The starting design was a nanobody modelled against a largely helical face of a PadR N-terminal domain-containing transcription regulator from Eubacteriales. All structures and binding effects described here were calculated, not measured.

Target sequence: MESRFAQQLKKGVLDMVVLRLICERDTYGYELLQELEKKGESFFRLKEGTLYPVLYRLEDNGLIRASWKTGEGRVSPKKYYQITEDGKRVLEEYQEIWERFSACVDRLCGEEGK

Starting nanobody: EVQLVESGGGVVQPGGSLRLSCAASGFTIGDRAMYWYRQAAGIERELIAYIGIMGKKKYVDSVKGRFTISRDNSENTMYLQMNSLRAEDTGLYYCARYDLEADRFGFFSGLRLHWGQGTLVTVSS

Here is the predicted structure of the unmutated complex.
């Protein structure tokens, strides 16, 4: 079982990370799960029960929008997500906060903090 | 309480210059990305300039090379230096920030755009 510390770290950045992946390309939930696991090197292995609440929050706040695309033949439509202009601006600010935060943590805990 | 108060607007001839100020209270202006918007009569507000937390600046094409965004953290104030003004620059100018709230669990909540009352810039022929 993953440590509580690791769980809290992921929780604090998860919305930003999902928003970033949607910014890179329009996508849908299953593809996001695969991309998170691949790029996060299994650290961000999520279940649908964790991912879809993130998507709902991002959509409710106007950071992403969804459209339904019909599948071929008998395939059900897929809900695709696209980042909005507000989403791009929020993402950029959150990435700057992360850069500042991570640099401060490294300074305090790294060689410079000795 | 977060407040943004714009000032420095006025009447200027084409080719002239103005410097707008945005005084912030209730937060530290250097901790947030900040924006300038403008609104001509009968048109939606448009973003014209941005300054990020780390100082990165961006402008829309119509103002590049003429407008400069900056801030002075010691005065808790953002500025917009507007040079080579044109008639189409006439409008109400707003400074703004997103309210980027994460709840105590780290989830996004309460996203909205906060801005002041605006300051009027008139470029007369």
């Amino acid at each position: 079982m993953e440590s509580r510390f690791a769980q809290q770290l992921k929780k604090g950045v998860l919305d930003m990370v999902v928003l970033r992946l949607i910014c890179e390309r329009d996508t849908y939930g299953y593809e996001l799960l695969q991309e998170l696991e691949k790029k996060g090197e299994s650290f961000f292995r999520l279940k649908e029960g964790t991912l879809y609440p993130v998507l709902y929050r991002l959509e409710d706040n106007g950071l992403i929008r969804a459209s339904w695309k019909t599948g071929e033949g008998r395939v059900s439509p897929k809900k695709y997500y696209q980042i909005t202009e507000d989403g791009k601006r929020v993402l950029e600010e959150y990435q700057e906060i992360w850069e500042r935060f991570s640099a401060c943590v490294d300074r305090l805990c790294g060689e410079e903090g000795k | 309480e977060v407040q943004l108060v714009e000032s420095g607007g006025g009447v200027v001839q084409p080719g002239g210059s103005l410097r707008l100020s945005c005084a912030a209270s209730g937060f530290t202006i250097g901790d947030r990305a900040m924006y300038w918007y403008r609104q001509a009569a009968g048109i939606e507000r448009e973003l014209i300039a941005y300054i990020g937390i780390m100082g990165k600046k961006k402008y829309v094409d119509s103002v590049k090379g003429r407008f400069t965004i900056s801030r002075d953290n010691s005065e808790n104030t953002m500025y917009l230096q507007m040079n080579s003004l044109r008639a189409e620059d006439t409008g109400l100018y707003y400074c703004a920030r997103y309210d980027l709230e994460a709840d105590r669990f780290g989830f996004f909540s309460g996203l909205r755009l906060h801005w002041g009352q605006g300051t009027l810039v008139t470029v007369s022929s």

With each chain numbered sequentially, CDR1 and CDR2 met the target's charged R89, E92, E93, E96 and R100, while framework residues also touched R89. CDR3 covered the target's L63, V90 and Y94 and extended to K11, R57 and N61. Each design was compared with the parent sequence, the best one up to that point.

The first replacement was D31G in CDR1, where the aspartate formed a salt bridge with target R100. Computed binding went down. The complex could not be placed reliably, perhaps because glycine gave up the charge pair and loosened the loop.

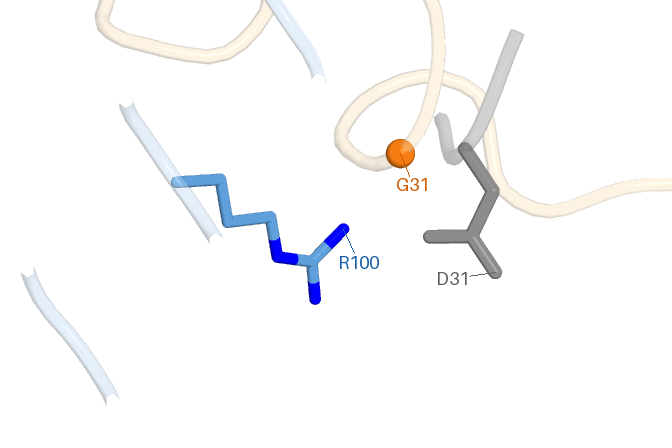
D31G beside target R100, with the old side chain in gray, the new residue in orange and target residues in blue. Here and below, any dashes link polar atoms that lie close in one sampled model; only those that persist from model to model count as bonds in the text.

F107W enlarged a CDR3 ring that rested against target K11 and R57. The calculation favored it, and it became the parent sequence. The tryptophan only grazed R57, and binder F108 lost its packing with target D15, L58 and Y94, so the contacts did not explain the gain.

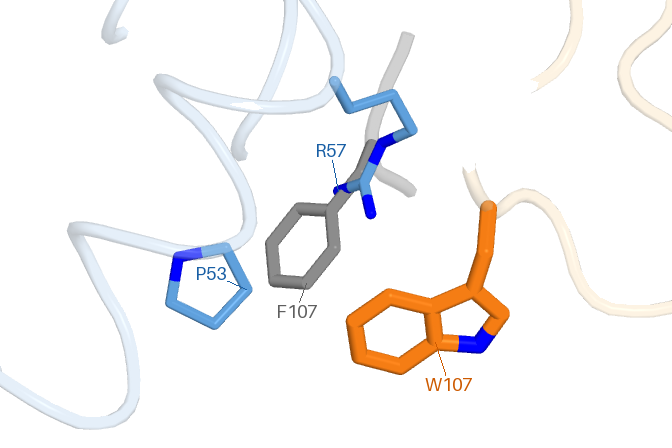
F107W near target P53 and R57, with the old binder overlaid on the new pose.

Y35I replaced a CDR1 tyrosine that now lightly touched target R89. This design underperformed in silico. No dependable binding geometry emerged; a short, branched side chain may have filled the ring's space poorly.

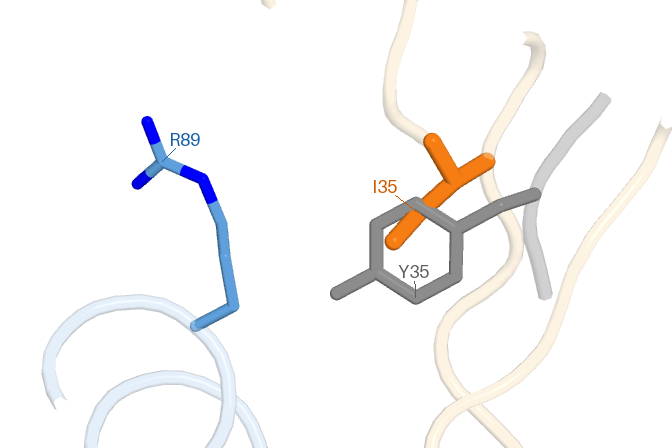
Y35I next to target R89.

W107H put a smaller ring where tryptophan brushed target R57. Computed binding was essentially unchanged, and tryptophan stayed. Histidine made no consistent target contact, suggesting that the light touch on R57 mattered little.

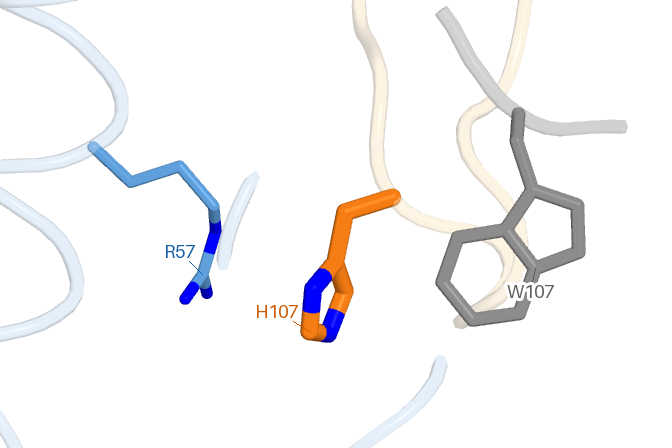
W107H near target R57, with the old binder superimposed on the new pose.

A33S/Y98D altered two loops. In CDR1, A33 lay against target E93 and hydrogen-bonded to it through the backbone; in CDR3, Y98 hydrogen-bonded to target D86 and packed against D86, R89 and V90. The pair was predicted to weaken binding greatly. The pose became uncertain. Trading a ring for a negative charge beside D86 was a plausible cause, but the replacements were not tested separately.

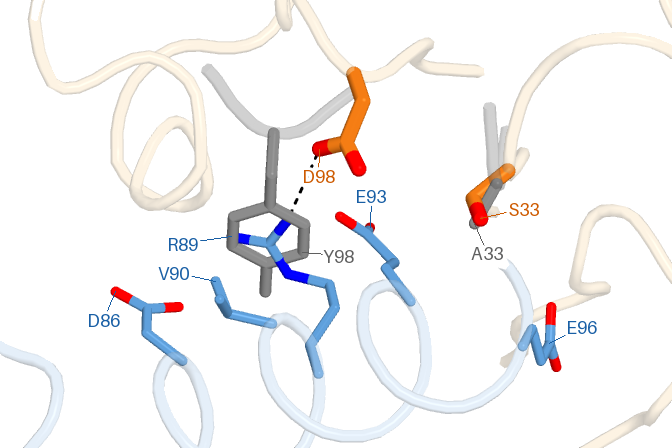
A33S/Y98D with target D86, R89, V90, E93 and E96.

L100G/G106W redistributed bulk within CDR3, where L100 sat against target V90, E93 and Y94 and G106 had no stable contact. The calculation strongly disfavored the combination and gave no trustworthy pose. Lost hydrophobic packing, crowding by tryptophan or both could have been responsible.

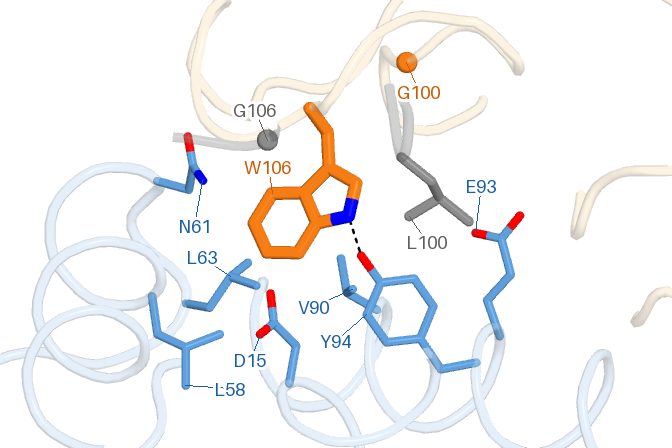
L100G/G106W amid target residues including L63, V90, E93 and Y94.

R32H exchanged the CDR1 arginine that formed a salt bridge with target E93. The design performed about as well in silico as the parent sequence, which was retained. Histidine found no regular partner, so the salt bridge appeared dispensable.

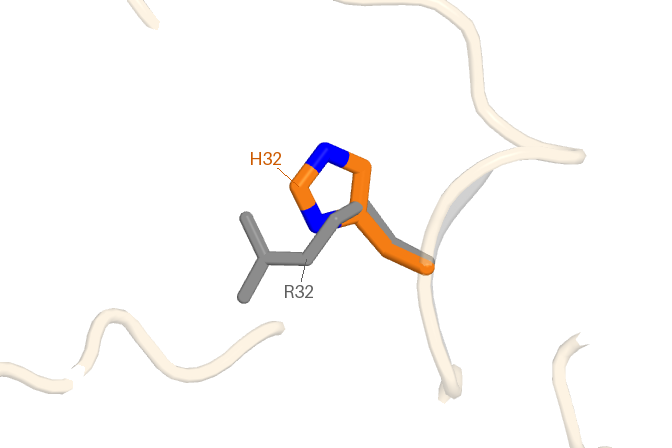
R32H with the old binder overlaid on the new pose and no target residue near enough to draw.

G52T added a side chain in CDR2, where glycine scarcely reached target E96. Computed binding went up sharply, and the replacement was carried forward. Threonine hydrogen-bonded to E96, and binder K56 gained a salt bridge to the same glutamate. The small hydroxyl-bearing side chain probably filled a gap while giving the carboxylate a partner.

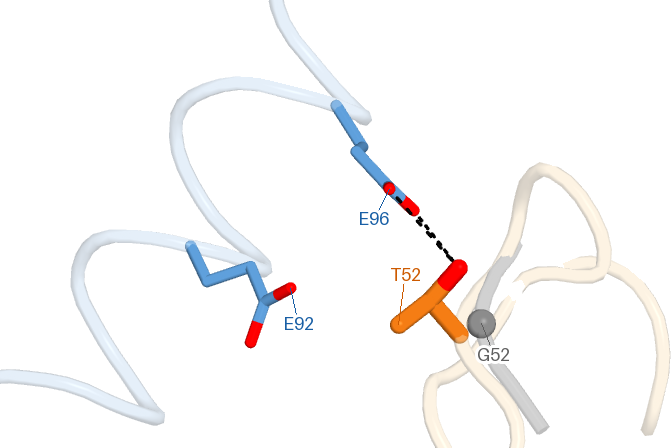
G52T beside target E92 and E96.

F108L/S109Q changed adjacent CDR3 residues, with F108 by now only skimming target R57 and N61, and S109 skimming N61. The design was expected to be a stronger binder and became the parent sequence. L108 packed against N61 and made a backbone hydrogen bond to it, Q109 remained marginal, and binder L111 gained contact with target D86. The loop may have seated better, though neither replacement could be credited alone.

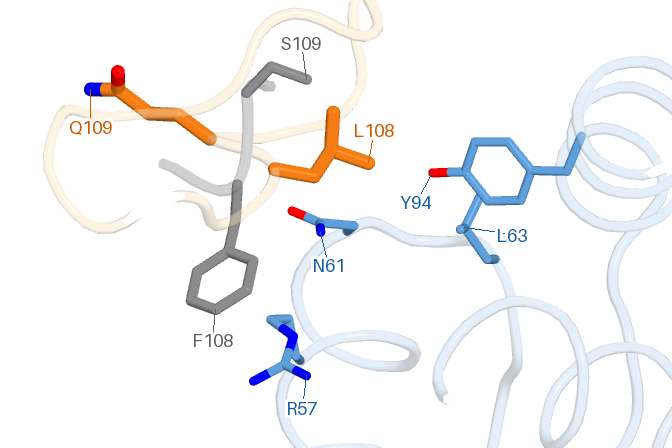
F108L/S109Q with target R57, N61, L63 and Y94.

R32Y placed a large aromatic residue where arginine paired with target E93. It underperformed by a wide margin in silico. Tyrosine hardly met E93, and although binder L111 gained a backbone hydrogen bond to target N61, CDR1 lost the contacts of A33 with target E93 and of G30 with target R100. Since histidine had been tolerated in an earlier parent sequence, displacement of the loop seemed a likelier cause than loss of charge.

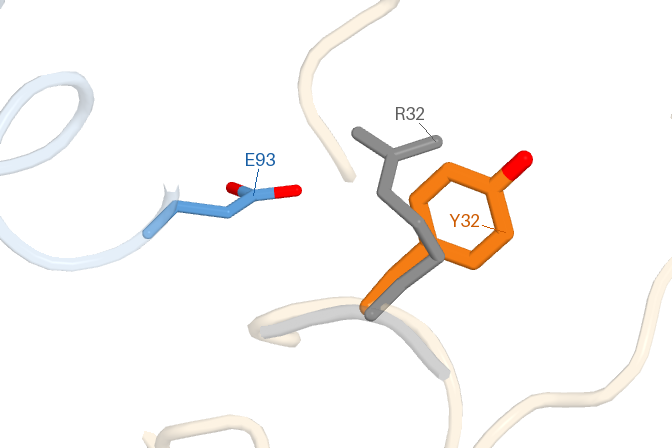
R32Y next to target E93.

W107R/L111V replaced the tryptophan lying on target R57 and a CDR3 leucine touching target N61, L63, D86 and V90. Predicted binding held about level, and neither replacement was kept. Arginine still lay on R57, while valine retained N61 and L63 and added a backbone hydrogen bond to N61. New contacts from binder I53 to target E93 and binder K56 to target E92 may have helped offset valine's shorter reach.

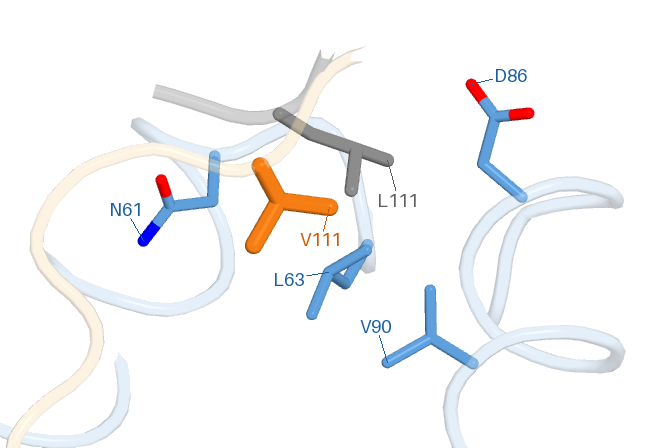
L111V among target N61, L63, D86 and V90.

A33K introduced a long, charged side chain where alanine nestled against target E93. The result was expected to be a much weaker binder. Lysine nevertheless kept the E93 contacts, formed a salt bridge with target E92 and hydrogen-bonded to the backbone of target R89. Its bulk probably disturbed its neighbors: binder Y37 gained a hydrogen bond to R89, but binder L47 and Y50 stopped packing there, and binder G30 lost its bond to target R100.

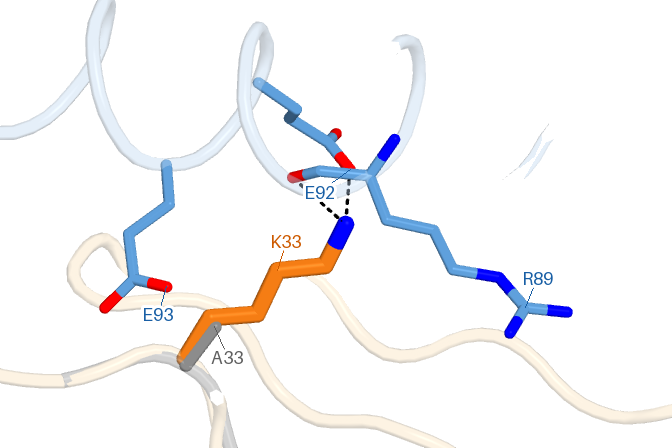
A33K with target R89, E92 and E93.

Y35N substituted a small amide for the ring, which in this parent sequence packed against target R89. Computed binding fell steeply. Asparagine made only glancing contact with R89. CDR3 picked up target K11, L14 and V54, but binder G30 and M54 lost contacts with target R100, and binder K56 lost its salt bridge to target E96. As with isoleucine, the result suggested that tyrosine helped position the wider interface.

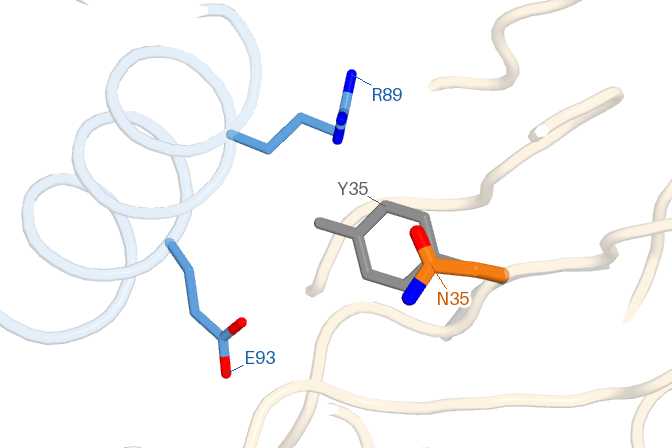
Y35N near target R89 and E93.

M54L swapped a CDR2 methionine that leaned on target E96 and R100 and made a backbone hydrogen bond to E96. The calculation showed no clear preference, so methionine remained. Leucine reproduced those contacts, probably because of its similar size and hydrophobicity, and binder I53 added packing with target E93.

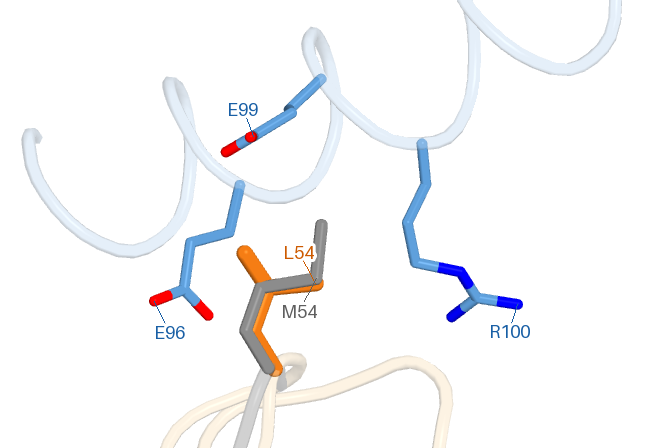
M54L beside target E96, E99 and R100.

Y35W/W107M changed the rings resting on target R89 and R57, respectively. The design was heavily disfavored by the calculation, and its placement was unreliable. Position 107 had accepted other residues and position 35 had not, which pointed toward Y35W without isolating it.

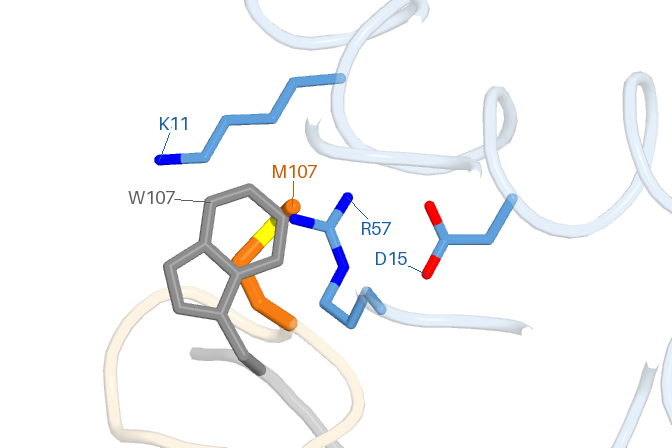
W107M with target K11, D15 and R57.

I53R replaced a CDR2 isoleucine that fitted against target E96, I97 and R100, with its backbone hydrogen-bonded to E96. It was predicted to weaken binding substantially. No convincing pose resulted. Arginine likely suited the nonpolar I97 poorly and brought positive charge close to R100.

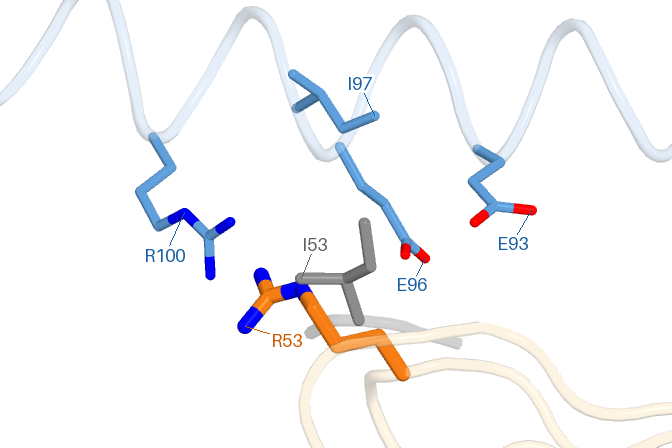
I53R among target E93, E96, I97 and R100.

The best design overall carried G52T/F107W/F108L/S109Q. It far outperformed the starting design in silico, with moderate confidence in its predicted interface.

Final sequence: EVQLVESGGGVVQPGGSLRLSCAASGFTIGDRAMYWYRQAAGIERELIAYITIMGKKKYVDSVKGRFTISRDNSENTMYLQMNSLRAEDTGLYYCARYDLEADRFGWLQGLRLHWGQGTLVTVSS

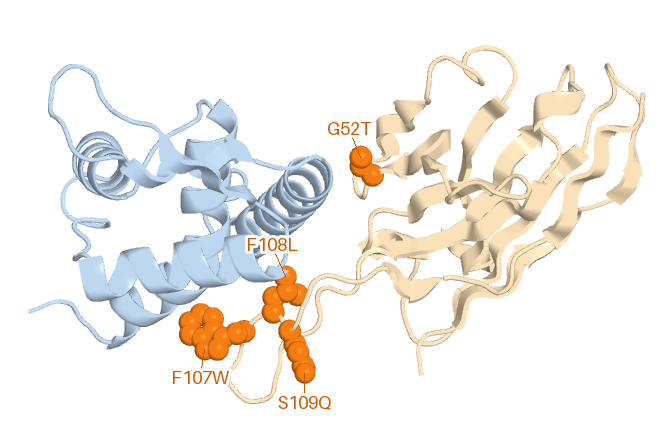
The whole final complex, with the target in pale blue, the binder in pale orange and side chains differing from the start as orange spheres.

For this target, the predictions favored a binder that fitted closely along the helix from D86 to R100. In CDR2, that meant a small hydrogen-bonding threonine at 52 for target E96, hydrophobic isoleucine at 53, and methionine or leucine at 54, with binder K56 and K58 pairing with the target's glutamates. In CDR1, they favored aspartate at 31 facing target R100, compact alanine at 33 against target E93 and tyrosine at 35 over target R89.

In CDR3, Y98 and L100 supplied aromatic and aliphatic packing around target V90, and L108 and L111 lay against target N61, although these positions were only varied in pairs. Position 107 favored tryptophan over phenylalanine but accepted histidine. The predictions argued against glycine at 31, tyrosine at 32, smaller residues at 35 and long positive side chains at 33 or 53. An added salt bridge was no assurance of stronger computed binding when the surrounding packing was lost.